User: The target is a ParA family protein from Alphaproteobacteria.

Target sequence: MAKSSLGATRGRVTRPAPVRDGRTPRWLVISTAKGGSGKTTTARNLAVAAAHDGLRVLLVDTDAQQALARWAARRPEQAPPIACEAIALAEIETHWDRLEASNADLVIVDTPPGVESSPGQMQALLRKADLVLVPVQPSDDDIESASPWMALLARLEVPAHFLLNRVRRGSKSLDEAKLGLLETGGRVAPVEVRDLEDIRRSARAGIGVMELRGGNGTDDFRGVWAFTKAELGIHVR

Starting nanobody sequence: QLQLVESGGGLVQAGGSMRLSCAASRNIIDDFVGWHRQAPGKQRELVAKIWFLGTQYADSVKGRFTISRDNTKNTVYLQMNSLKVEDTAVYYCAAFKLYDMETYWGQGTQVTVSS

Modelled complex:
Amino acid sequence: MAKSSLGATRGRVTRPAPVRDGRTPRWLVISTAKGGSGKTTTARNLAVAAAHDGLRVLLVDTDAQQALARWAARRPEQAPPIACEAIALAEIETHWDRLEASNADLVIVDTPPGVESSPGQMQALLRKADLVLVPVQPSDDDIESASPWMALLARLEVPAHFLLNRVRRGSKSLDEAKLGLLETGGRVAPVEVRDLEDIRRSARAGIGVMELRGGNGTDDFRGVWAFTKAELGIHVR
Amino acid sequence: QLQLVESGGGLVQAGGSMRLSCAASRNIIDDFVGWHRQAPGKQRELVAKIWFLGTQYADSVKGRFTISRDNTKNTVYLQMNSLKVEDTAVYYCAAFKLYDMETYWGQGTQVTVSS
């Protein structure tokens, strides 16, 4: 090993190599039945967290609105780079081999909401995933929408978790939402993302909330990333 | 508006060292700051960047260049060691000011490395 040949342990490199449990890239898919549930917010902040952990991240924006791709285009050159490709969901399968052969450690796919999906291609993408996160707000409409979506994921036998988003901690509505989601038979991630202005402000600048000094919501996404990393079997030295 | 003024460039022998400075007119502690360079006939490239969580370097300069800052002086530095002829370029300081959502550029300072 290069470290052992130097006679003394050097300090941590600026970009530690990930410890891999097998094939790369790992595929994380952010999906939701309803628009506005936080899928793009989740995708970009996890990409930032993974990049700061030293992973080579490739974002794939399959939503026709291209919110993730526009965020990536706004990202300043002086921030750590995060690659992003816009690929229509209908065309995603024609890119499988190229994406799989990329040098990425982690591919994060932002999907269209259910009403705009190409059903066959959506199912193929979900089957490709090593993990699916389903952002959901603690509203009755979002919870009602979430049950059929989680049932689909269960039929596809894809590891999937609800991620409560835009929450107010300690609220009655959050507690009710957790119960409602568990009653669907789905799994709920043990972390939540609050409804915070710094998360919105970071989006405008093409950055993640953890890239704002003292950014409110940094710990929320560190928690989501820690959970996601464990579920994907990714270990960073 | 943010103003950035580079200094410290000049002529240096290969193998030598030089330090560039980028003085900012306002506080840049919360912002992303980078040193870029552009050799004649080539595209501008980022060589080093600094923000509150860390630093990153282009592969071509790793181990030879160090970016640092002094927040009390609103100044970012680029220490360049073991200079090579291919390091010859105009060096620019750039800062993305988060509250403005804009990138500001300095005027550039020439670095010439002679063999």
């Amino acid at each position: 090993m290069a470290k052992s040949s130097l006679g003394a342990t050097r300090g941590r490199v600026t970009r530690p190599a990930p410890v891999r449990d097998g094939r790369t890239p790992r595929w994380l898919v952010i999906s939701t039945a309803k628009g506005g549930s936080g899928k793009t917010t989740t995708a970009r902040n996890l990409a930032v967290a993974a990049a700061h952990d030293g992973l080579r991240v490739l974002l794939v924006d399959t939503d026709a609105q291209q919110a993730l791709a526009r965020w990536a285009a706004r990202r300043p050159e002086q921030a750590p780079p995060i690659a992003c490709e816009a690929i229509a969901l209908a065309e995603i399968e024609t890119h499988w081999d190229r994406l799989e052969a990329s040098n990425a450690d982690l591919v994060i796919v932002d999907t269209p909401p259910g009403v705009e999906s190409s059903p066959g291609q959506m199912q193929a993408l979900l089957r490709k995933a090593d993990l699916v996160l389903v952002p959901v707000q603690p509203s009755d409409d979002d919870i009602e929408s979430a049950s059929p979506w989680m049932a689909l994921l269960a039929r596809l036998e894809v590891p999937a978790h609800f991620l409560l988003n835009r929450v107010r901690r300690g609220s009655k509505s959050l507690d009710e939402a957790k119960l409602g989601l568990l009653e669907t038979g789905g799994r709920v991630a043990p972390v939540e993302v609050r409804d915070l202005e710094d998360i919105r402000r970071s989006a405008r600048a093409g950055i993640g909330v953890m890239e704002l000094r003292g950014g409110n919501g940094t710990d929320d996404f560190r928690g989501v990333w820690a959970f996601t990393k464990a579920e994907l079997g990714i270990h960073v030295r | 508006q943010l103003q950035l003024v580079e200094s410290g460039g000049g002529l240096v022998q290969a193998g030598g060292s030089m330090r560039l400075s980028c003085a900012a007119s306002r506080n840049i502690i919360d912002d992303f700051v980078g040193w870029h360079r552009q050799a004649p006939g080539k595209q501008r490239e980022l060589v080093a960047k600094i923000w509150f969580l860390g630093t990153q370097y282009a592969d071509s300069v790793k181990g030879r260049f160090t970016i640092s800052r002094d927040n009390t002086k609103n100044t970012v530095y680029l220490q360049m060691n073991s200079l090579k002829v291919e390091d010859t370029a105009v060096y620019y300081c750039a800062a993305f000011k988060l509250y403005d959502m804009e990138t500001y550029w300095g005027q550039g300072t020439q670095v010439t490395v002679s063999s």

Advisor: All structures and outcomes here are computed predictions, untested by experiment.

User: Numbering sequentially along each chain, what does I29Y in the binder's CDR1 do?

Advisor: The variant is less likely to bind, by the model, so the start remains the incumbent. I29 only grazes the target's R213, and with tyrosine the binder has no reliable placement. The ring may be too bulky here, though such a light contact explains little.

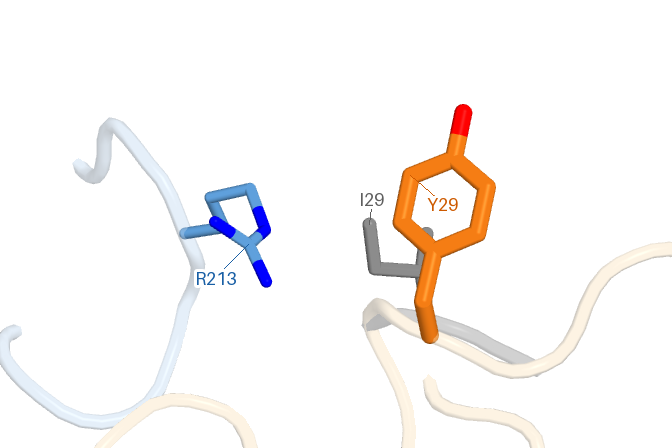
I29Y beside the target's R213, with the old side chain gray, the new one orange and target residues blue. Here and below, any dashes link polar atoms that lie close in one sampled model; the text follows the consensus of the predictions, so the two can differ.

User: What about D30E, next door?

Advisor: The calculation disfavors it. D30 lies against the target's R213 and forms a salt bridge with it, whereas E30 leaves the pose uncertain. The charge is the same, so glutamate's extra methylene may spoil the geometry.

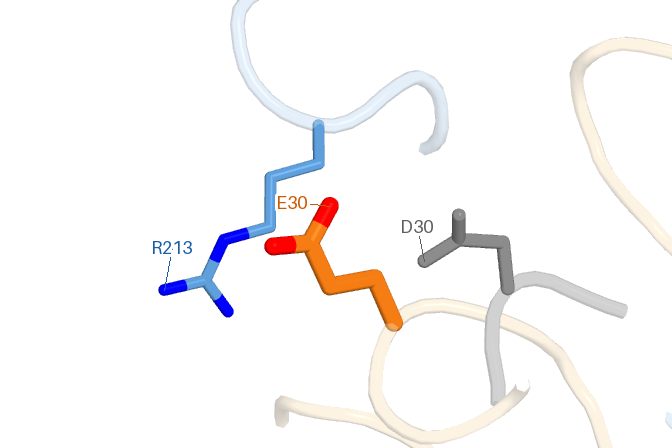
D30E with the target's R213.

User: How does M101L in CDR3 fare?

Advisor: It is far more likely to bind, by the model, and becomes the incumbent. Leucine rests against the target's R204 and A205, just as methionine does. Its branched, less flexible side chain may cost less to hold in place. The binder's framework R69 also no longer sits near the target's R213, which may relieve repulsion between positive charges.

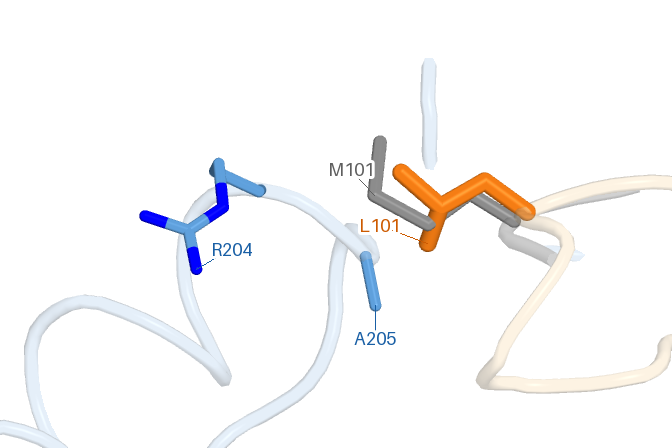
M101L with the target's R204 and A205.

User: With M101L carried forward, what does I29L do?

Advisor: By the model, it is about as likely to bind as the incumbent, which stays. In the incumbent, I29 leans on the target's R213, while L29 makes a backbone hydrogen bond to it instead. The binder's R69 also returns near that arginine, so gains and losses may cancel.

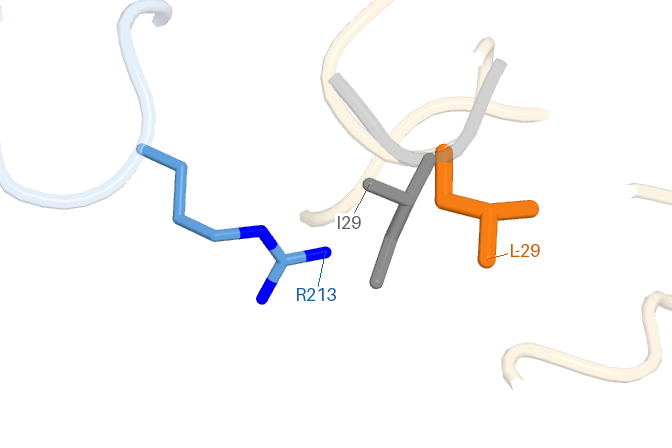
I29L with the target's R213.

User: And F96W in CDR3?

Advisor: It is strongly disfavored by the calculation. F96 sits against the target's P76, a common pairing of aromatic ring and proline, but tryptophan yields no dependable pose. Its larger double ring probably does not fit.

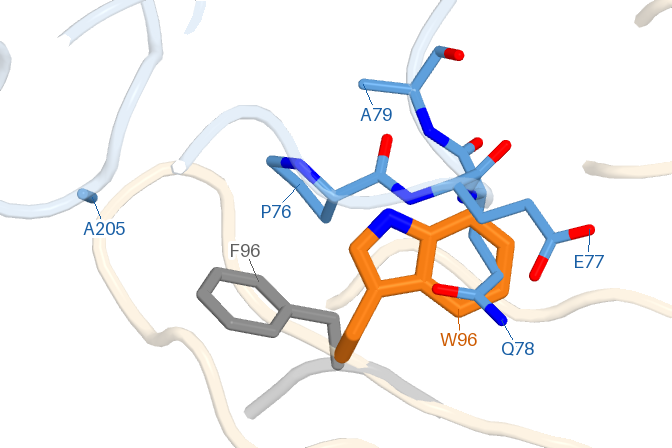
F96W laid onto the incumbent's pose, with the target's P76, E77, Q78, A79 and A205.

User: What happens with F32S in CDR1?

Advisor: Binding becomes far less likely, by the model. F32 spans separate stretches of the target, touching Q78 and A79 as well as I207 and E211. With serine the placement is uncertain, plausibly because a small polar group cannot cover that surface.

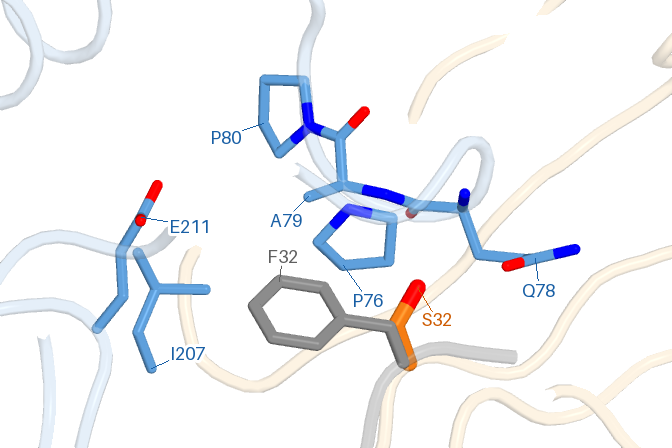
F32S laid onto the incumbent's pose, with target residues including Q78, A79, I207 and E211.

User: How about Q56T in CDR2?

Advisor: The calculation strongly disfavors it. Q56 lies along the target's P80, and the threonine variant has no trustworthy pose. A shorter side chain that branches near the backbone may lack the necessary reach.

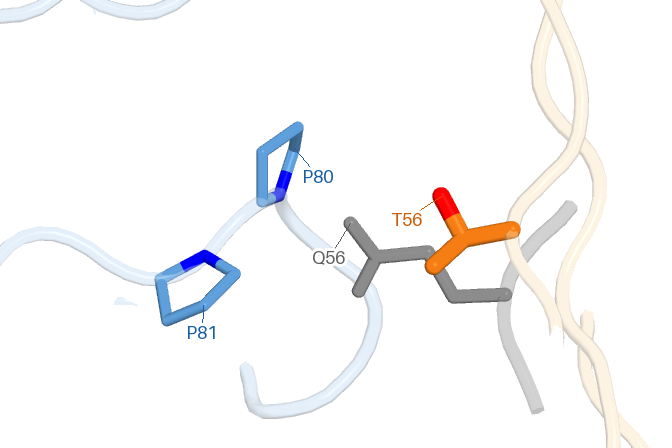
Q56T with the target's P80 and P81.

User: What does F32G do?

Advisor: This variant is much less likely to bind, by the model. Glycine removes the ring that meets the target's Q78, A79, I207 and E211, and no clear pose emerges. It probably leaves a gap and may also loosen CDR1.

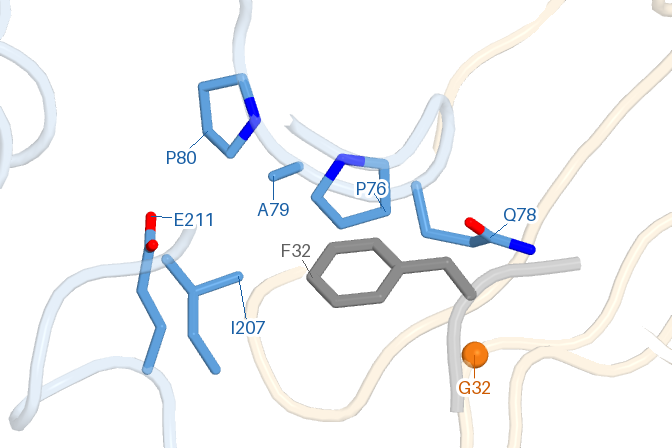
F32G with target residues including Q78, A79, I207 and E211.

User: And K97D in CDR3?

Advisor: It is strongly favored by the calculation and joins M101L in the incumbent. Neither lysine nor aspartate touches the target steadily, but the pose shifts. The binder's F32 gains the target's P80 and loses I207, while the binder's W51 and Q56 gain the target's P81. W51 also leaves the target's H52, and the binder's F52 leaves the target's E211. The charge reversal may act through loop shape or overall electrostatics, since direct contacts do not explain it.

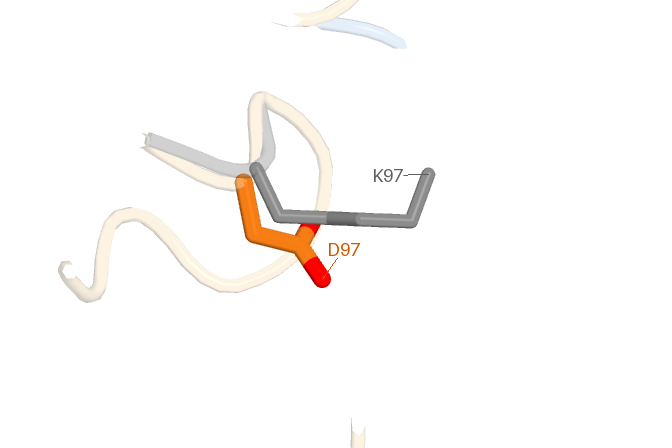
K97D with the old binder laid onto the new pose and no target residue close enough to draw.

User: On top of M101L+K97D, how does L101K fare?

Advisor: By the model, it is far less likely to bind. L101 now nestles against the target's R201, A205 and L212, and lysine leaves the pose unresolved. A positive charge probably suits neither the nonpolar side chains nor the arginine.

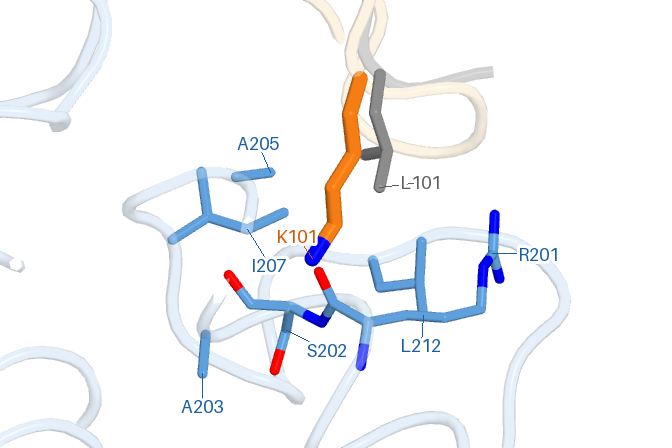
L101K laid onto the incumbent's pose, with target residues including R201, A205 and L212.

User: What does F32G do in this background?

Advisor: It is again heavily disfavored by the calculation. F32 now covers the target's Q78, A79, P80 and E211, whereas glycine only brushes Q78. The ring appears just as necessary in the shifted pose.

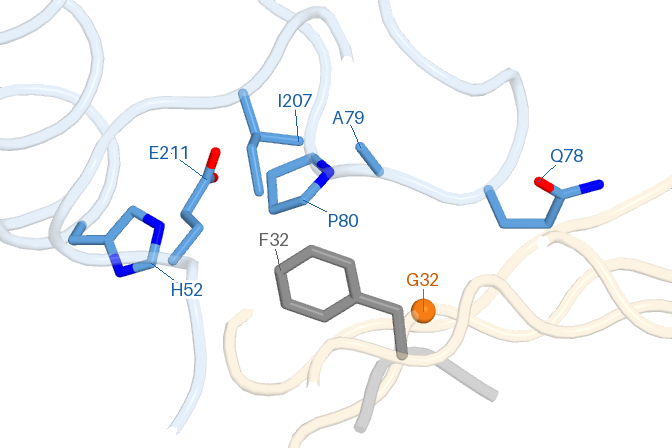
F32G with target residues including Q78, A79, P80 and E211.

User: What about F32Y+F96L?

Advisor: Together they make binding much less likely, by the model. In the incumbent, F32 meets the target's Q78, A79, P80 and E211, and F96 meets the target's P76 and I207. The variant cannot be placed reliably. Tyrosine's hydroxyl may be hard to accommodate, or leucine may cover the proline poorly, but the effects cannot be separated.

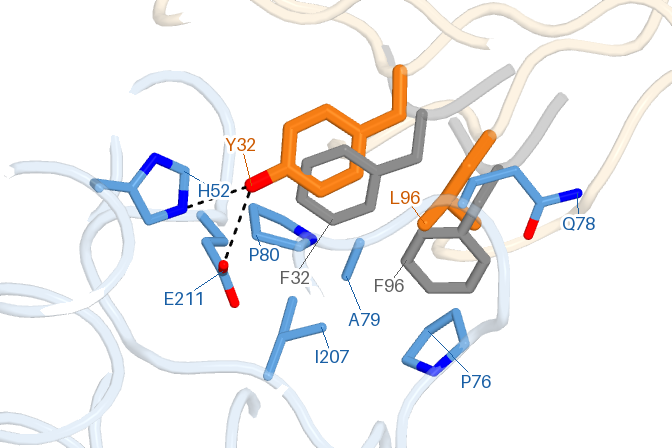
F32Y+F96L with target residues including P76, Q78, A79, P80, I207 and E211.

User: And F32T?

Advisor: The calculation strongly disfavors it. The ring's fit against the target's Q78, A79, P80 and E211 gives way to an uncertain pose. Threonine has a methyl group that serine lacks, but is probably still too small and polar.

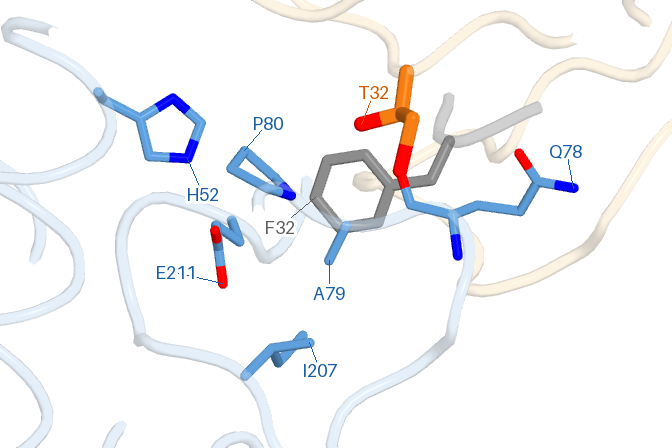
F32T with target residues including Q78, A79, P80 and E211.

User: How does W51F in CDR2 do?

Advisor: It is less likely to bind, by the model. Phenylalanine keeps tryptophan's contacts with the target's P80 and P81, but the pose moves. The binder's Q56 loses the target's P81, and the binder's L98 loses the target's R213. The broader tryptophan may hold the binder at an angle that supports those contacts.

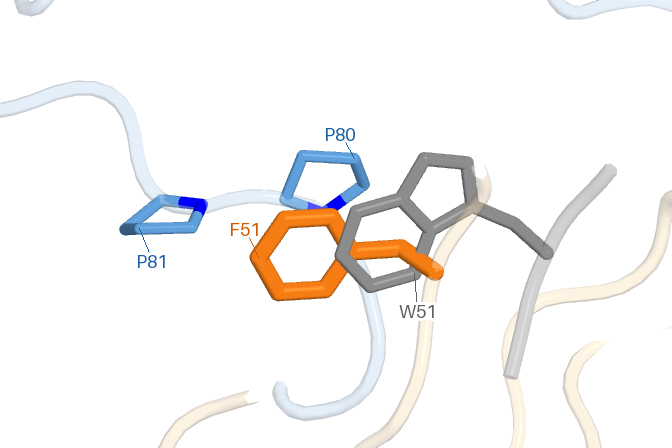
W51F with the target's P80 and P81.

User: What comes of Q56P?

Advisor: It is strongly disfavored by the calculation. Q56 reaches the target's P81, while proline makes no lasting contact, and the binder's L98 parts from the target's R213. As with threonine, lost reach may matter, and proline could also distort the backbone.

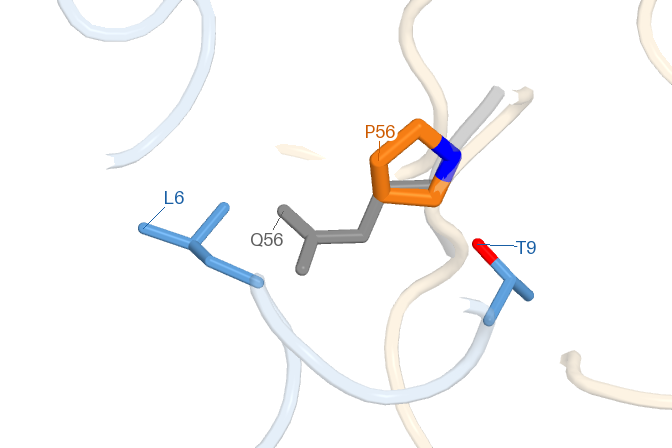
Q56P with the old binder laid onto the new pose, and the target's L6 and T9.

User: What about F52I+L53G in CDR2?

Advisor: The pair is favored by the calculation and enters the incumbent. The binder's F52 and L53 both touch the target's H52, whereas neither replacement has a steady contact. Elsewhere, the target's R213 gains a salt bridge with the binder's D31, though it also comes near the binder's positive R26 and loses its packing against L98. Trimming CDR2 may let the binder settle into that salt bridge, but neither edit can be credited alone.

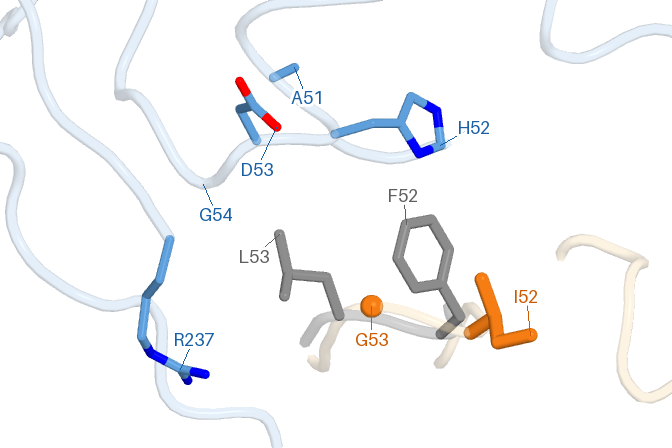
F52I+L53G with the target's A51, H52, D53, G54 and R237.

User: With those included, what does F32H do?

Advisor: The variant is far less likely to bind, by the model. F32 still lies across the target's Q78, A79, P80 and E211, and histidine gives no convincing pose. A ring alone seems insufficient when it is smaller and more polar.

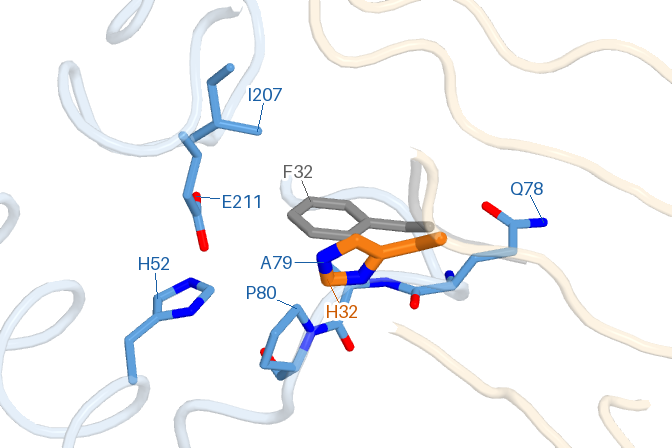
F32H laid onto the incumbent's pose, with target residues including Q78, A79, P80 and E211.

User: Which design is best overall?

Advisor: It is the one carrying F52I+L53G+K97D+M101L. By the model, it is far more likely to bind than the start, and its interface is predicted with confidence.

Its sequence is: QLQLVESGGGLVQAGGSMRLSCAASRNIIDDFVGWHRQAPGKQRELVAKIWIGGTQYADSVKGRFTISRDNTKNTVYLQMNSLKVEDTAVYYCAAFDLYDLETYWGQGTQVTVSS

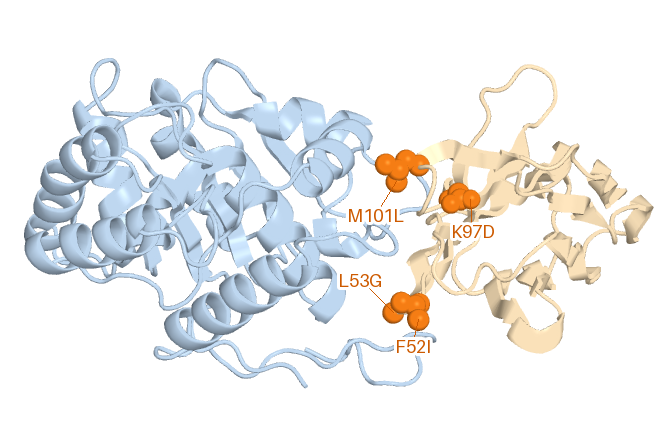
The final complex, with the target pale blue, the binder pale orange and side chains that differ from the start as orange spheres.

User: What does this target want from a binder?

Advisor: The predictions favor well-fitted aromatic rings around the target's loop from P76 to P81. The binder's F32 covers its middle, F96 meets P76, and W51 lies over P80 and P81, with the long Q56 alongside. The binder's H36, R44 and K49 add hydrogen bonds and a salt bridge to that loop, though no variant tests them.

Nearby, the predictions favor a nonpolar leucine at binder position 101, against the target's A205 and L212, and a CDR1 aspartate paired with the target's R213. Away from direct contact, they prefer aspartate to lysine at binder position 97, and I52 with G53 to the bulkier original pair.

On the binder, they argue against small or polar residues at 32, tryptophan at 96, F32Y+F96L, threonine or proline at 56, and lysine at 101. Less strongly, they also disfavor W51F, I29Y and D30E.